The target is a bacterial BPL/LPL catalytic domain-containing protein.

Target sequence: MPWLFRDTGCRTGSYNMEYDESLAKTLLVSDHAFVVRVYGWHPPAISLGWHQDVSEIDIDAAATAGIDVVRRPTGGRAILHSDEVTYSVVMVASQKGVLSVYQSISEALTRGLRALGAPVVLEKSQPHFPSLYRSPSSVACFASAARYEIQISGRKLVGSAQRRYARPDGQEVVLQHGSILLGNDHLRIVDFMKHLDGDQRVRMREELREKTIDLSSALGRVVKSEEVILALRKGFEEAWGIVFSANGGQEAGETAAGRGAGIV

Starting nanobody, numbered sequentially along the chain: EVQLVESGGGLVQPGRSLTLSCAASGFTFSTYLMGWYRQAPGKQRELVAAIVDKYIKYADSVKGRFTISRDNAKNSIYLQMNSLRPEDTALYYCAAIDTDGSGKIYWGQGTQVTVSS

Here is the predicted structure of the unmutated complex.
Amino acid sequence: MPWLFRDTGCRTGSYNMEYDESLAKTLLVSDHAFVVRVYGWHPPAISLGWHQDVSEIDIDAAATAGIDVVRRPTGGRAILHSDEVTYSVVMVASQKGVLSVYQSISEALTRGLRALGAPVVLEKSQPHFPSLYRSPSSVACFASAARYEIQISGRKLVGSAQRRYARPDGQEVVLQHGSILLGNDHLRIVDFMKHLDGDQRVRMREELREKTIDLSSALGRVVKSEEVILALRKGFEEAWGIVFSANGGQEAGETAAGRGAGIV
Amino acid sequence: EVQLVESGGGLVQPGRSLTLSCAASGFTFSTYLMGWYRQAPGKQRELVAAIVDKYIKYADSVKGRFTISRDNAKNSIYLQMNSLRPEDTALYYCAAIDTDGSGKIYWGQGTQVTVSS
């Protein structure tokens, strides 16, 4: 199966979400190539999870700040997309491959990010063990279908979500996309959440600051999207043993001139 | 209860046209992948055309001759079959696939299309 690597540059929130959904729905009815896409957001955008109530977002404040508000096809909580590289993977997989696909993508991302010099580790979410249960022989079994998180020093660098669509042939179309933080502008999301009092807003900002990290902070320098994109392409090629088709970078990215159109 | 009711089949001469219809009920029509399949005697059922949202797929053997369309207000899909050939002779089935759920395929009873001189 051919793989395409597409850099569609910085686009609006509507463009980005329609593009990811278009790739996924095309594979519901076709056997076209699988795609790894990288992109950015201009203007910045808040994406709501598929089932999330839009009333949680202060639409007027977002509009005043020049921020798009869009709904994404995947679940999860609202995210402010700004200083980041966003990735998406659209492919066909068997129905039994949910965790292995998530792990496989995380391993490819990790390979690329490590080559950039980031000290990322791939971690499973773990329940907290009381000190009485630190023995290797556990009385409490905490088996869970943990998602593989990409972290630096226990702080989340990449936020991902996955959606699956059933195909007529019994396989599934997988759409997974996520944000790789370049800076900390994502923290501003608290300013666009409705129904938070001042104390709740402070706590949410502090929680996000403590639990997340960006590449620029981790490497002690400004990290440009272009260097991350090159590293990710190599990461997928090496981790998956694939070669992206030469034509992949030129197709859907041929709208207005954007970064990386026709390159990589 | 999911129900799919096909109509519009019949006997036609080669080169002529037919329009098949499928009326659907019992599910949220606009979110399902809908399709036309056909099965000739002694052969496996094969996809003819599928539609989800604005995205459409045709079997190579019918591309350019057949057109699938969808009317969400009427909970219906259609198959316009032009330039019919004897090899298009088959029992044609409407199908609905819940792509957000289990992927279960719901089938109609089928409508016969016979192309002969």
């Amino acid at each position: 199966m051919p793989w395409l690597f597409r850099d569609t540059g910085c686009r609006t929130g509507s463009y980005n979400m329609e593009y990811d959904e278009s790739l996924a729905k095309t594979l519901l009815v076709s056997d076209h190539a699988f795609v790894v896409r990288v992109y950015g957001w201009h203007p910045p955008a808040i994406s709501l999870g598929w089932h999330q109530d839009v009333s949680e977002i202060d639409i007027d404040a977002a509009a005043t700040a020049g921020i798009d508000v869009v709904r994404r096809p995947t679940g999860g909580r609202a995210i402010l997309h700004s200083d980041e590289v966003t990735y998406s993977v659209v492919m066909v997989a068997s129905q039994k491959g949910v965790l292995s696909v998530y792990q496989s993508i995380s391993e490819a991302l990790t390979r690329g990010l490590r080559a950039l010099g980031a000290p990322v580790v791939l971690e499973k979410s773990q329940p907290h063990f009381p000190s009485l249960y630190r023995s290797p022989s556990s009385v409490a079994c905490f088996a869970s279908a943990a998602r593989y998180e990409i972290q630096i020093s226990g702080r989340k660098l990449v936020g991902s979500a996955q959606r699956r669509y059933a195909r007529p042939d019994g396989q599934e179309v997988v759409l997974q996309h996520g944000s790789i933080l370049l800076g900390n502008d994502h923290l501003r999301i608290v300013d666009f959440m409705k129904h938070l009092d001042g104390d709740q807003r402070v706590r949410m900002r502090e929680e996000l600051r403590e639990k997340t990290i960006d590449l620029s902070s981790a490497l002690g320098r400004v990290v440009k999207s272009e260097e991350v994109i090159l590293a990710l392409r190599k990461g997928f090629e090496e981790a998956w043993g694939i070669v992206f088709s030469a034509n992949g970078g030129q197709e859907a990215g041929e709208t207005a001139a954007g970064r990386g159109a026709g390159i990589v | 209860e999911v129900q799919l009711v096909e109509s519009g089949g019949g006997l036609v001469q080669p080169g002529r046209s037919l329009t098949l219809s499928c009326a659907a009920s019992g599910f949220t029509f606009s979110t399902y992948l809908m399709g036309w399949y056909r099965q000739a005697p002694g052969k496996q059922r094969e996809l003819v055309a599928a539609i989800v949202d604005k995205y459409i797929k045709y079997a190579d053997s019918v591309k350019g001759r057949f057109t699938i369309s969808r009317d969400n207000a009427k909970n219906s899909i259609y198959l316009q079959m032009n330039s019919l050939r004897p090899e298009d002779t088959a029992l044609y089935y409407c199908a609905a696939i819940d792509t957000d759920g289990s992927g279960k395929i719901y089938w109609g009873q089928g409508t016969q299309v016979t192309v002969s001189s």

All structures and binding outcomes here are computed predictions, not laboratory measurements.

The first candidate carries Leu33Trp in CDR1, where the leucine rests against target Pro168. From what the model says, this likely enhances binding. The tryptophan keeps that contact, lies against target Leu28 and hydrogen-bonds to its backbone. The indole probably suits this spot because it offers both a broad nonpolar face and an NH donor. This candidate becomes the template, the best design so far, on which changes are made and judged.

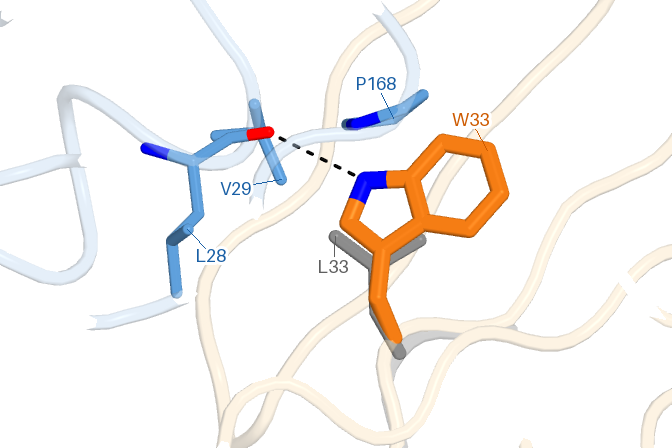
Leu33Trp beside target Leu28, Val29 and Pro168, with the old side chain gray, the new one orange and target residues blue. Dashes in these pictures mark polar contacts in a single prediction; the text follows the consensus of the predictions, so the two can differ.

Gly103Phe replaces a CDR3 glycine that only grazes target Ala166. When it is introduced, the predicted complex is much weaker, and the template stands. The model cannot place the binder reliably. The ring may lack room, or the loop may need glycine's flexibility.

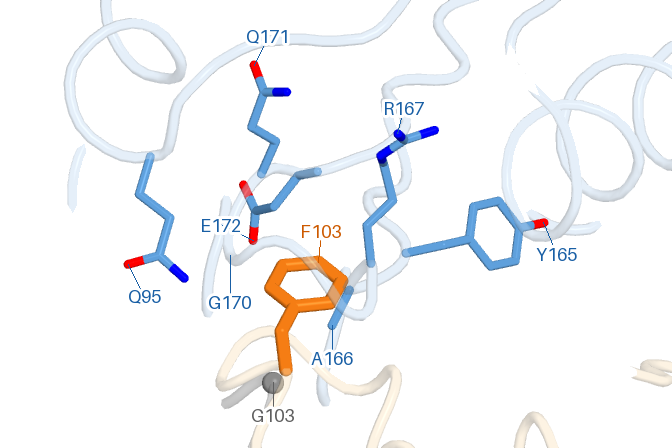
Gly103Phe laid onto the template's pose, near target Tyr165, Ala166 and Arg167.

Lys57Ile alters a CDR2 lysine lying against target Val29. The change is worth a look because it sharply impairs predicted binding, and it is dropped. No dependable complex emerges. Although valine is a nonpolar neighbor, a short, branched side chain may be a poor substitute for lysine's flexible stem and charged tip.

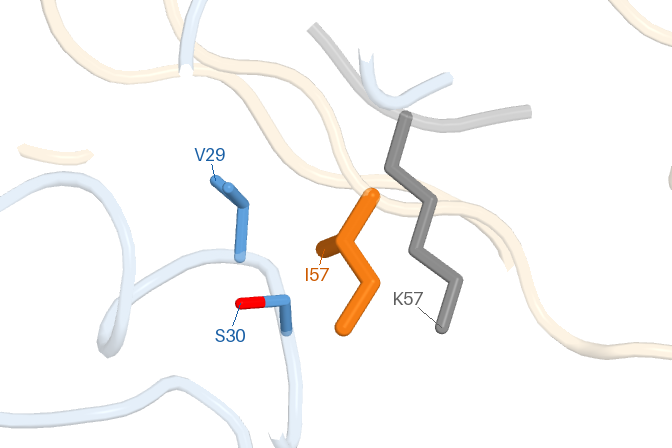
Lys57Ile with target Val29 and Ser30.

Val52Lys, Thr99Ala and Asp100Asn come together. In the template, CDR2's Val52 touches target Leu28 and Val29. In CDR3, Thr99 meets target Leu28 and Tyr165 and shares a backbone hydrogen bond with Ala166, while Asp100 forms a salt bridge with target Arg163. Predicted target engagement is greatly reduced, so none is kept. The binding mode becomes uncertain. A charge against a nonpolar patch, a smaller side chain at 99 and the lost salt bridge could each contribute.

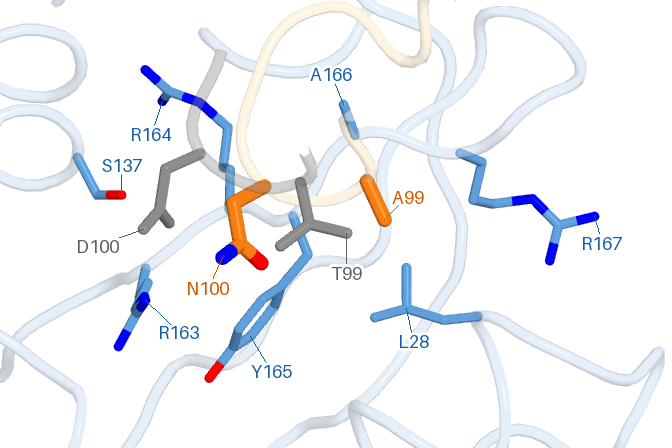
Thr99Ala and Asp100Asn laid onto the template's pose, near target Leu28, Arg163, Tyr165 and Ala166.

Ile97Glu changes a CDR3 residue that sits against target Pro168. Modelled binding under this change is severely impaired, and isoleucine stays. No convincing arrangement is found, plausibly because a carboxylate pays to shed water beside a proline ring that offers it no polar partner.

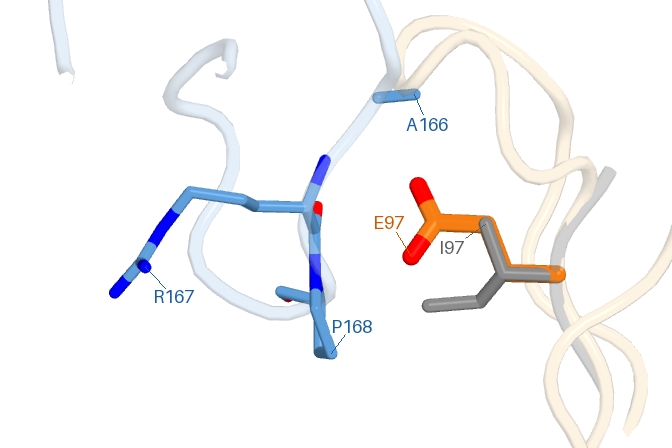
Ile97Glu laid onto the template's pose, near target Ala166, Arg167 and Pro168.

Tyr55Arg replaces the CDR2 tyrosine that leans on Ser22 and Lys25 of a target helix. According to the model, it likely diminishes binding by a wide margin, so it is set aside. The binder has no clear placement. Arginine may lose the ring's fit against the helix while bringing positive charge close to target Lys25.

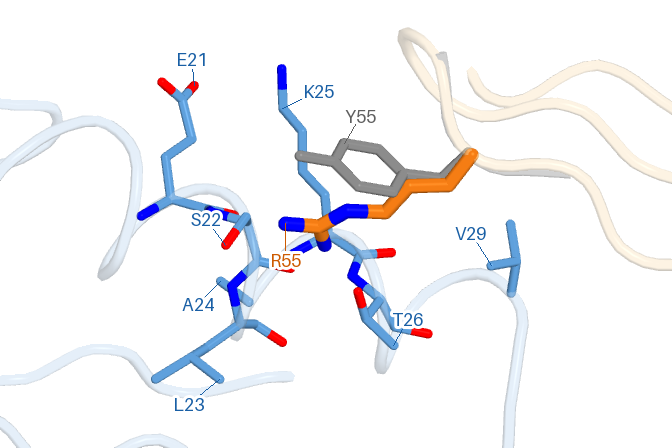
Tyr55Arg laid onto the template's pose, near target Ser22, Lys25 and Thr26.

Asp98Tyr alters a CDR3 residue in only marginal contact with target Ala166. With it, the computed complex is far weaker, and aspartate is retained. There is no trustworthy structure, and the old contact does not explain the loss. The aspartate may help shape the loop.

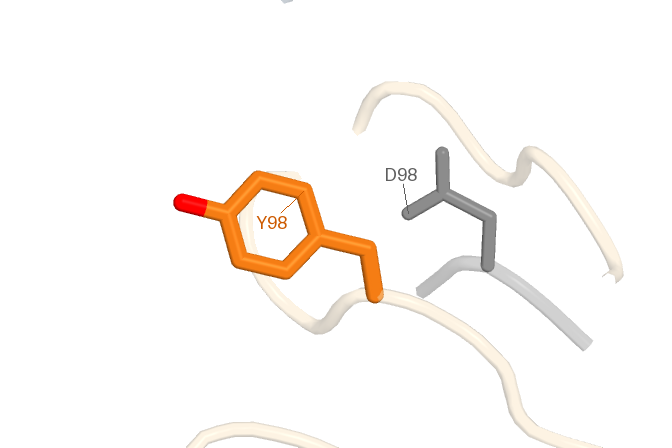
Asp98Tyr, with no target residue close enough to draw.

Lys57Arg returns to the lysine beside target Val29. This change is of interest because it hardly moves predicted binding, and the template keeps lysine. Arginine makes the same contact. Taken with the isoleucine result, this suggests that the position prefers a long, flexible, positively charged side chain.

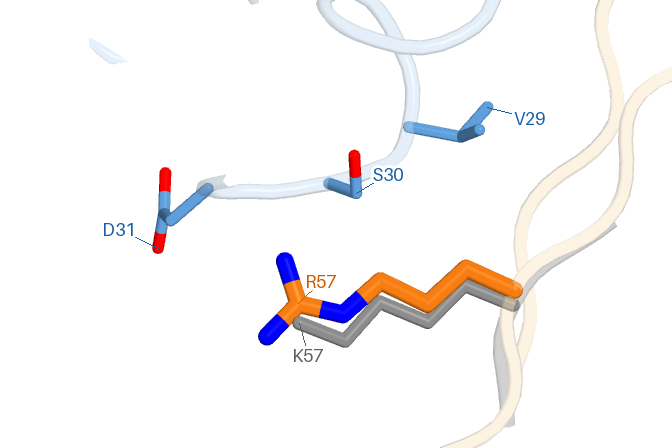
Lys57Arg with target Val29, Ser30 and Asp31.

Val52Phe, Thr99Trp and Asp100Tyr put aromatics where the valine meets target Leu28 and Val29, the threonine meets Leu28, Tyr165 and Ala166, and the aspartate pairs with Arg163. Modelled engagement falls far below the template's, and the set is discarded. The model settles on no reliable complex. Crowding is a reasonable guess, though no single change can be blamed.

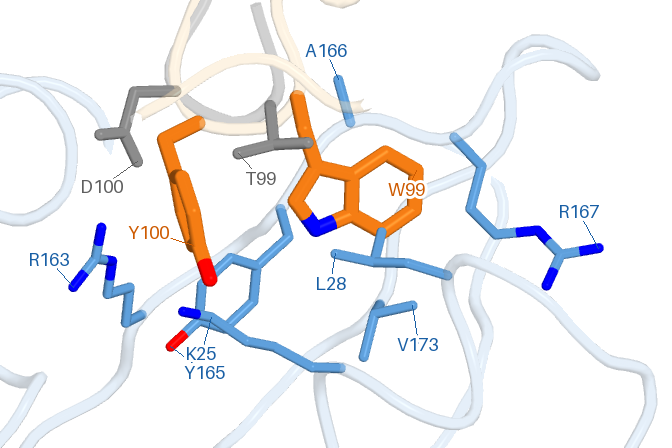
Thr99Trp and Asp100Tyr laid onto the template's pose, near target Leu28, Arg163 and Tyr165.

Tyr58Ser shrinks a CDR2 residue that has no lasting contact with the target. Predicted binding is improved, and this candidate becomes the template. The serine makes no steady contact either, but neighboring binder Lys57 now also reaches target Ser30. The benefit may be indirect, through a small adjustment of the loop.

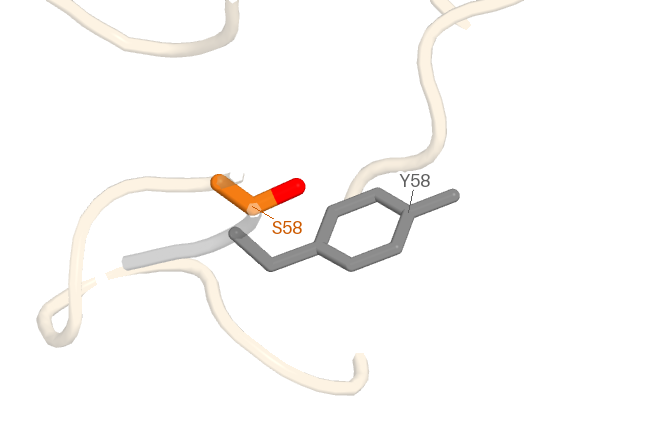
Tyr58Ser, with no target residue near enough to show.

Trp33Tyr exchanges the tryptophan that spans target Leu28 and Pro168 for another aromatic. The model indicates that this likely diminishes binding greatly, so tryptophan stays. Tyrosine touches target Val29 and Pro168 but loses both the packing and the backbone hydrogen bond with Leu28. Leucine lacked these too, which suggests that the indole's shape and donor position matter more than aromaticity alone.

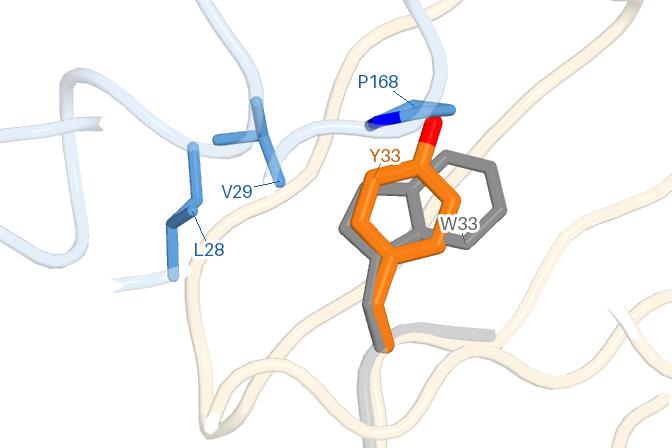
Trp33Tyr with target Leu28, Val29 and Pro168.

Ile56Asn, Thr99Val and Asp100Ser form the next candidate. Ile56 in CDR2 just brushes target Val29, Thr99 contacts target Leu28, Tyr165 and Ala166, and Asp100 pairs with target Arg163. When the three are introduced, the predicted complex is tighter, and all enter the template. Asn56 remains peripheral, Val99 keeps the threonine's contacts, including the backbone hydrogen bond, and Ser100 hydrogen-bonds to target Arg163. Binder Ala50 and Ile105 gain contacts with target Val29 and Pro168, respectively. Valine, shaped like threonine but nonpolar, may suit its neighbors better, although the credit cannot be divided. The salt bridge appears dispensable in this combination.

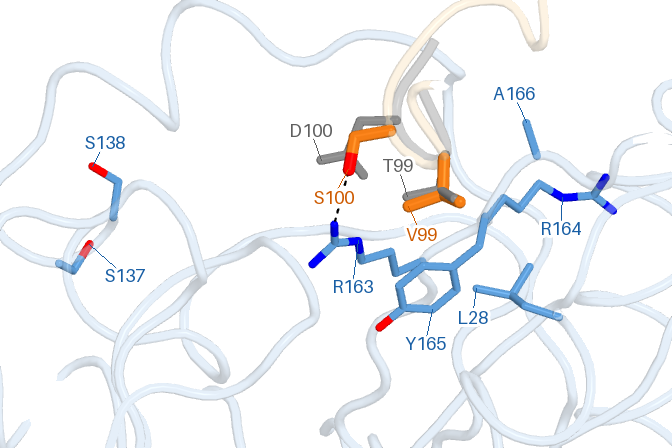
Thr99Val and Asp100Ser with target Leu28, Arg163, Tyr165 and Ala166.

Asn56Tyr replaces the new asparagine, which only skims target Val29. It merits attention because it improves predicted binding, and it is carried forward. The tyrosine touches that valine just as lightly, so the contacts do not explain the gain.

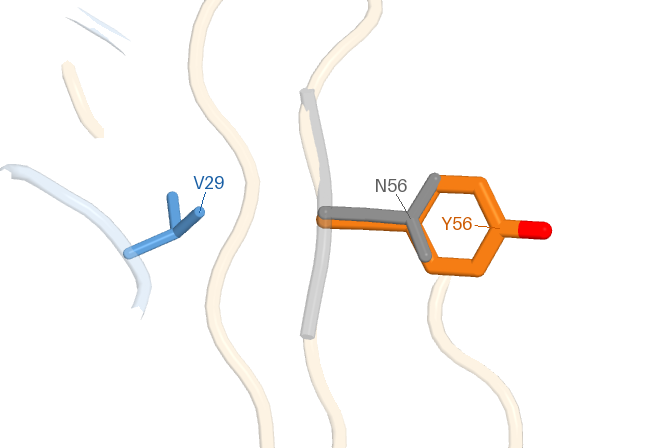
Asn56Tyr with target Val29.

Ala50Lys alters the CDR2 alanine now resting on target Val29. Computed engagement is greatly reduced relative to the template, which keeps alanine. The binder can no longer be placed with confidence. A long, charged side chain probably fits poorly in this close, nonpolar contact.

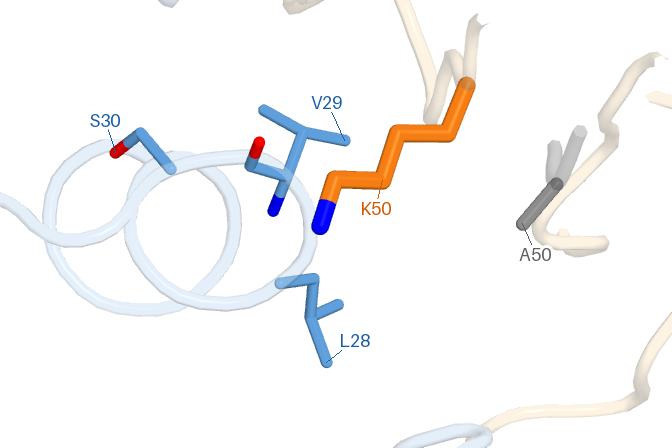
Ala50Lys with target Leu28, Val29 and Ser30.

The best design overall combines Leu33Trp, Ile56Tyr, Tyr58Ser, Thr99Val and Asp100Ser. Its interface is modelled with confidence, and it is predicted to bind far better than the starting nanobody.

Final sequence: EVQLVESGGGLVQPGRSLTLSCAASGFTFSTYWMGWYRQAPGKQRELVAAIVDKYYKSADSVKGRFTISRDNAKNSIYLQMNSLRPEDTALYYCAAIDVSGSGKIYWGQGTQVTVSS

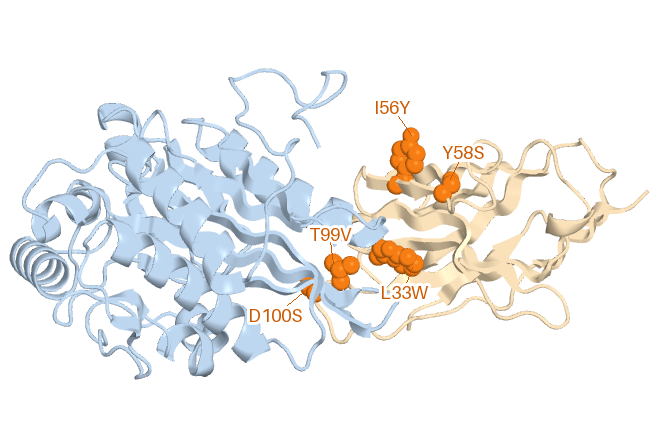
The whole final complex, with the target pale blue, the binder pale orange and side chains that differ from the start as orange spheres.

The predictions favor a binder that covers target Leu28, Val29 and Pro168 with well-fitted nonpolar groups. Tryptophan at binder position 33 spans the leucine and proline and donates a hydrogen bond to the target backbone. Small Ala50 and Val52 sit against the target helix, Ile97 and Ile105 meet the proline, and Val99 packs against target Leu28 and Tyr165 while its backbone pairs with Ala166. Around this core, binder Asp53 forms a salt bridge with target Lys25, Tyr55 lays its ring on the helix, and Ser100 gives target Arg163 a polar partner. Binder position 57 accepts lysine or arginine, and Tyr56 and Ser58 are favored despite little or no direct contact.

The predictions disfavor lysine at 50, arginine at 55, glutamate at 97, tyrosine at 33, isoleucine at 57, and aromatics in place of Asp98 or Gly103. At 52, 99 and 100, both the all-aromatic and the Lys/Ala/Asn combinations fare poorly, though their members are not tested singly.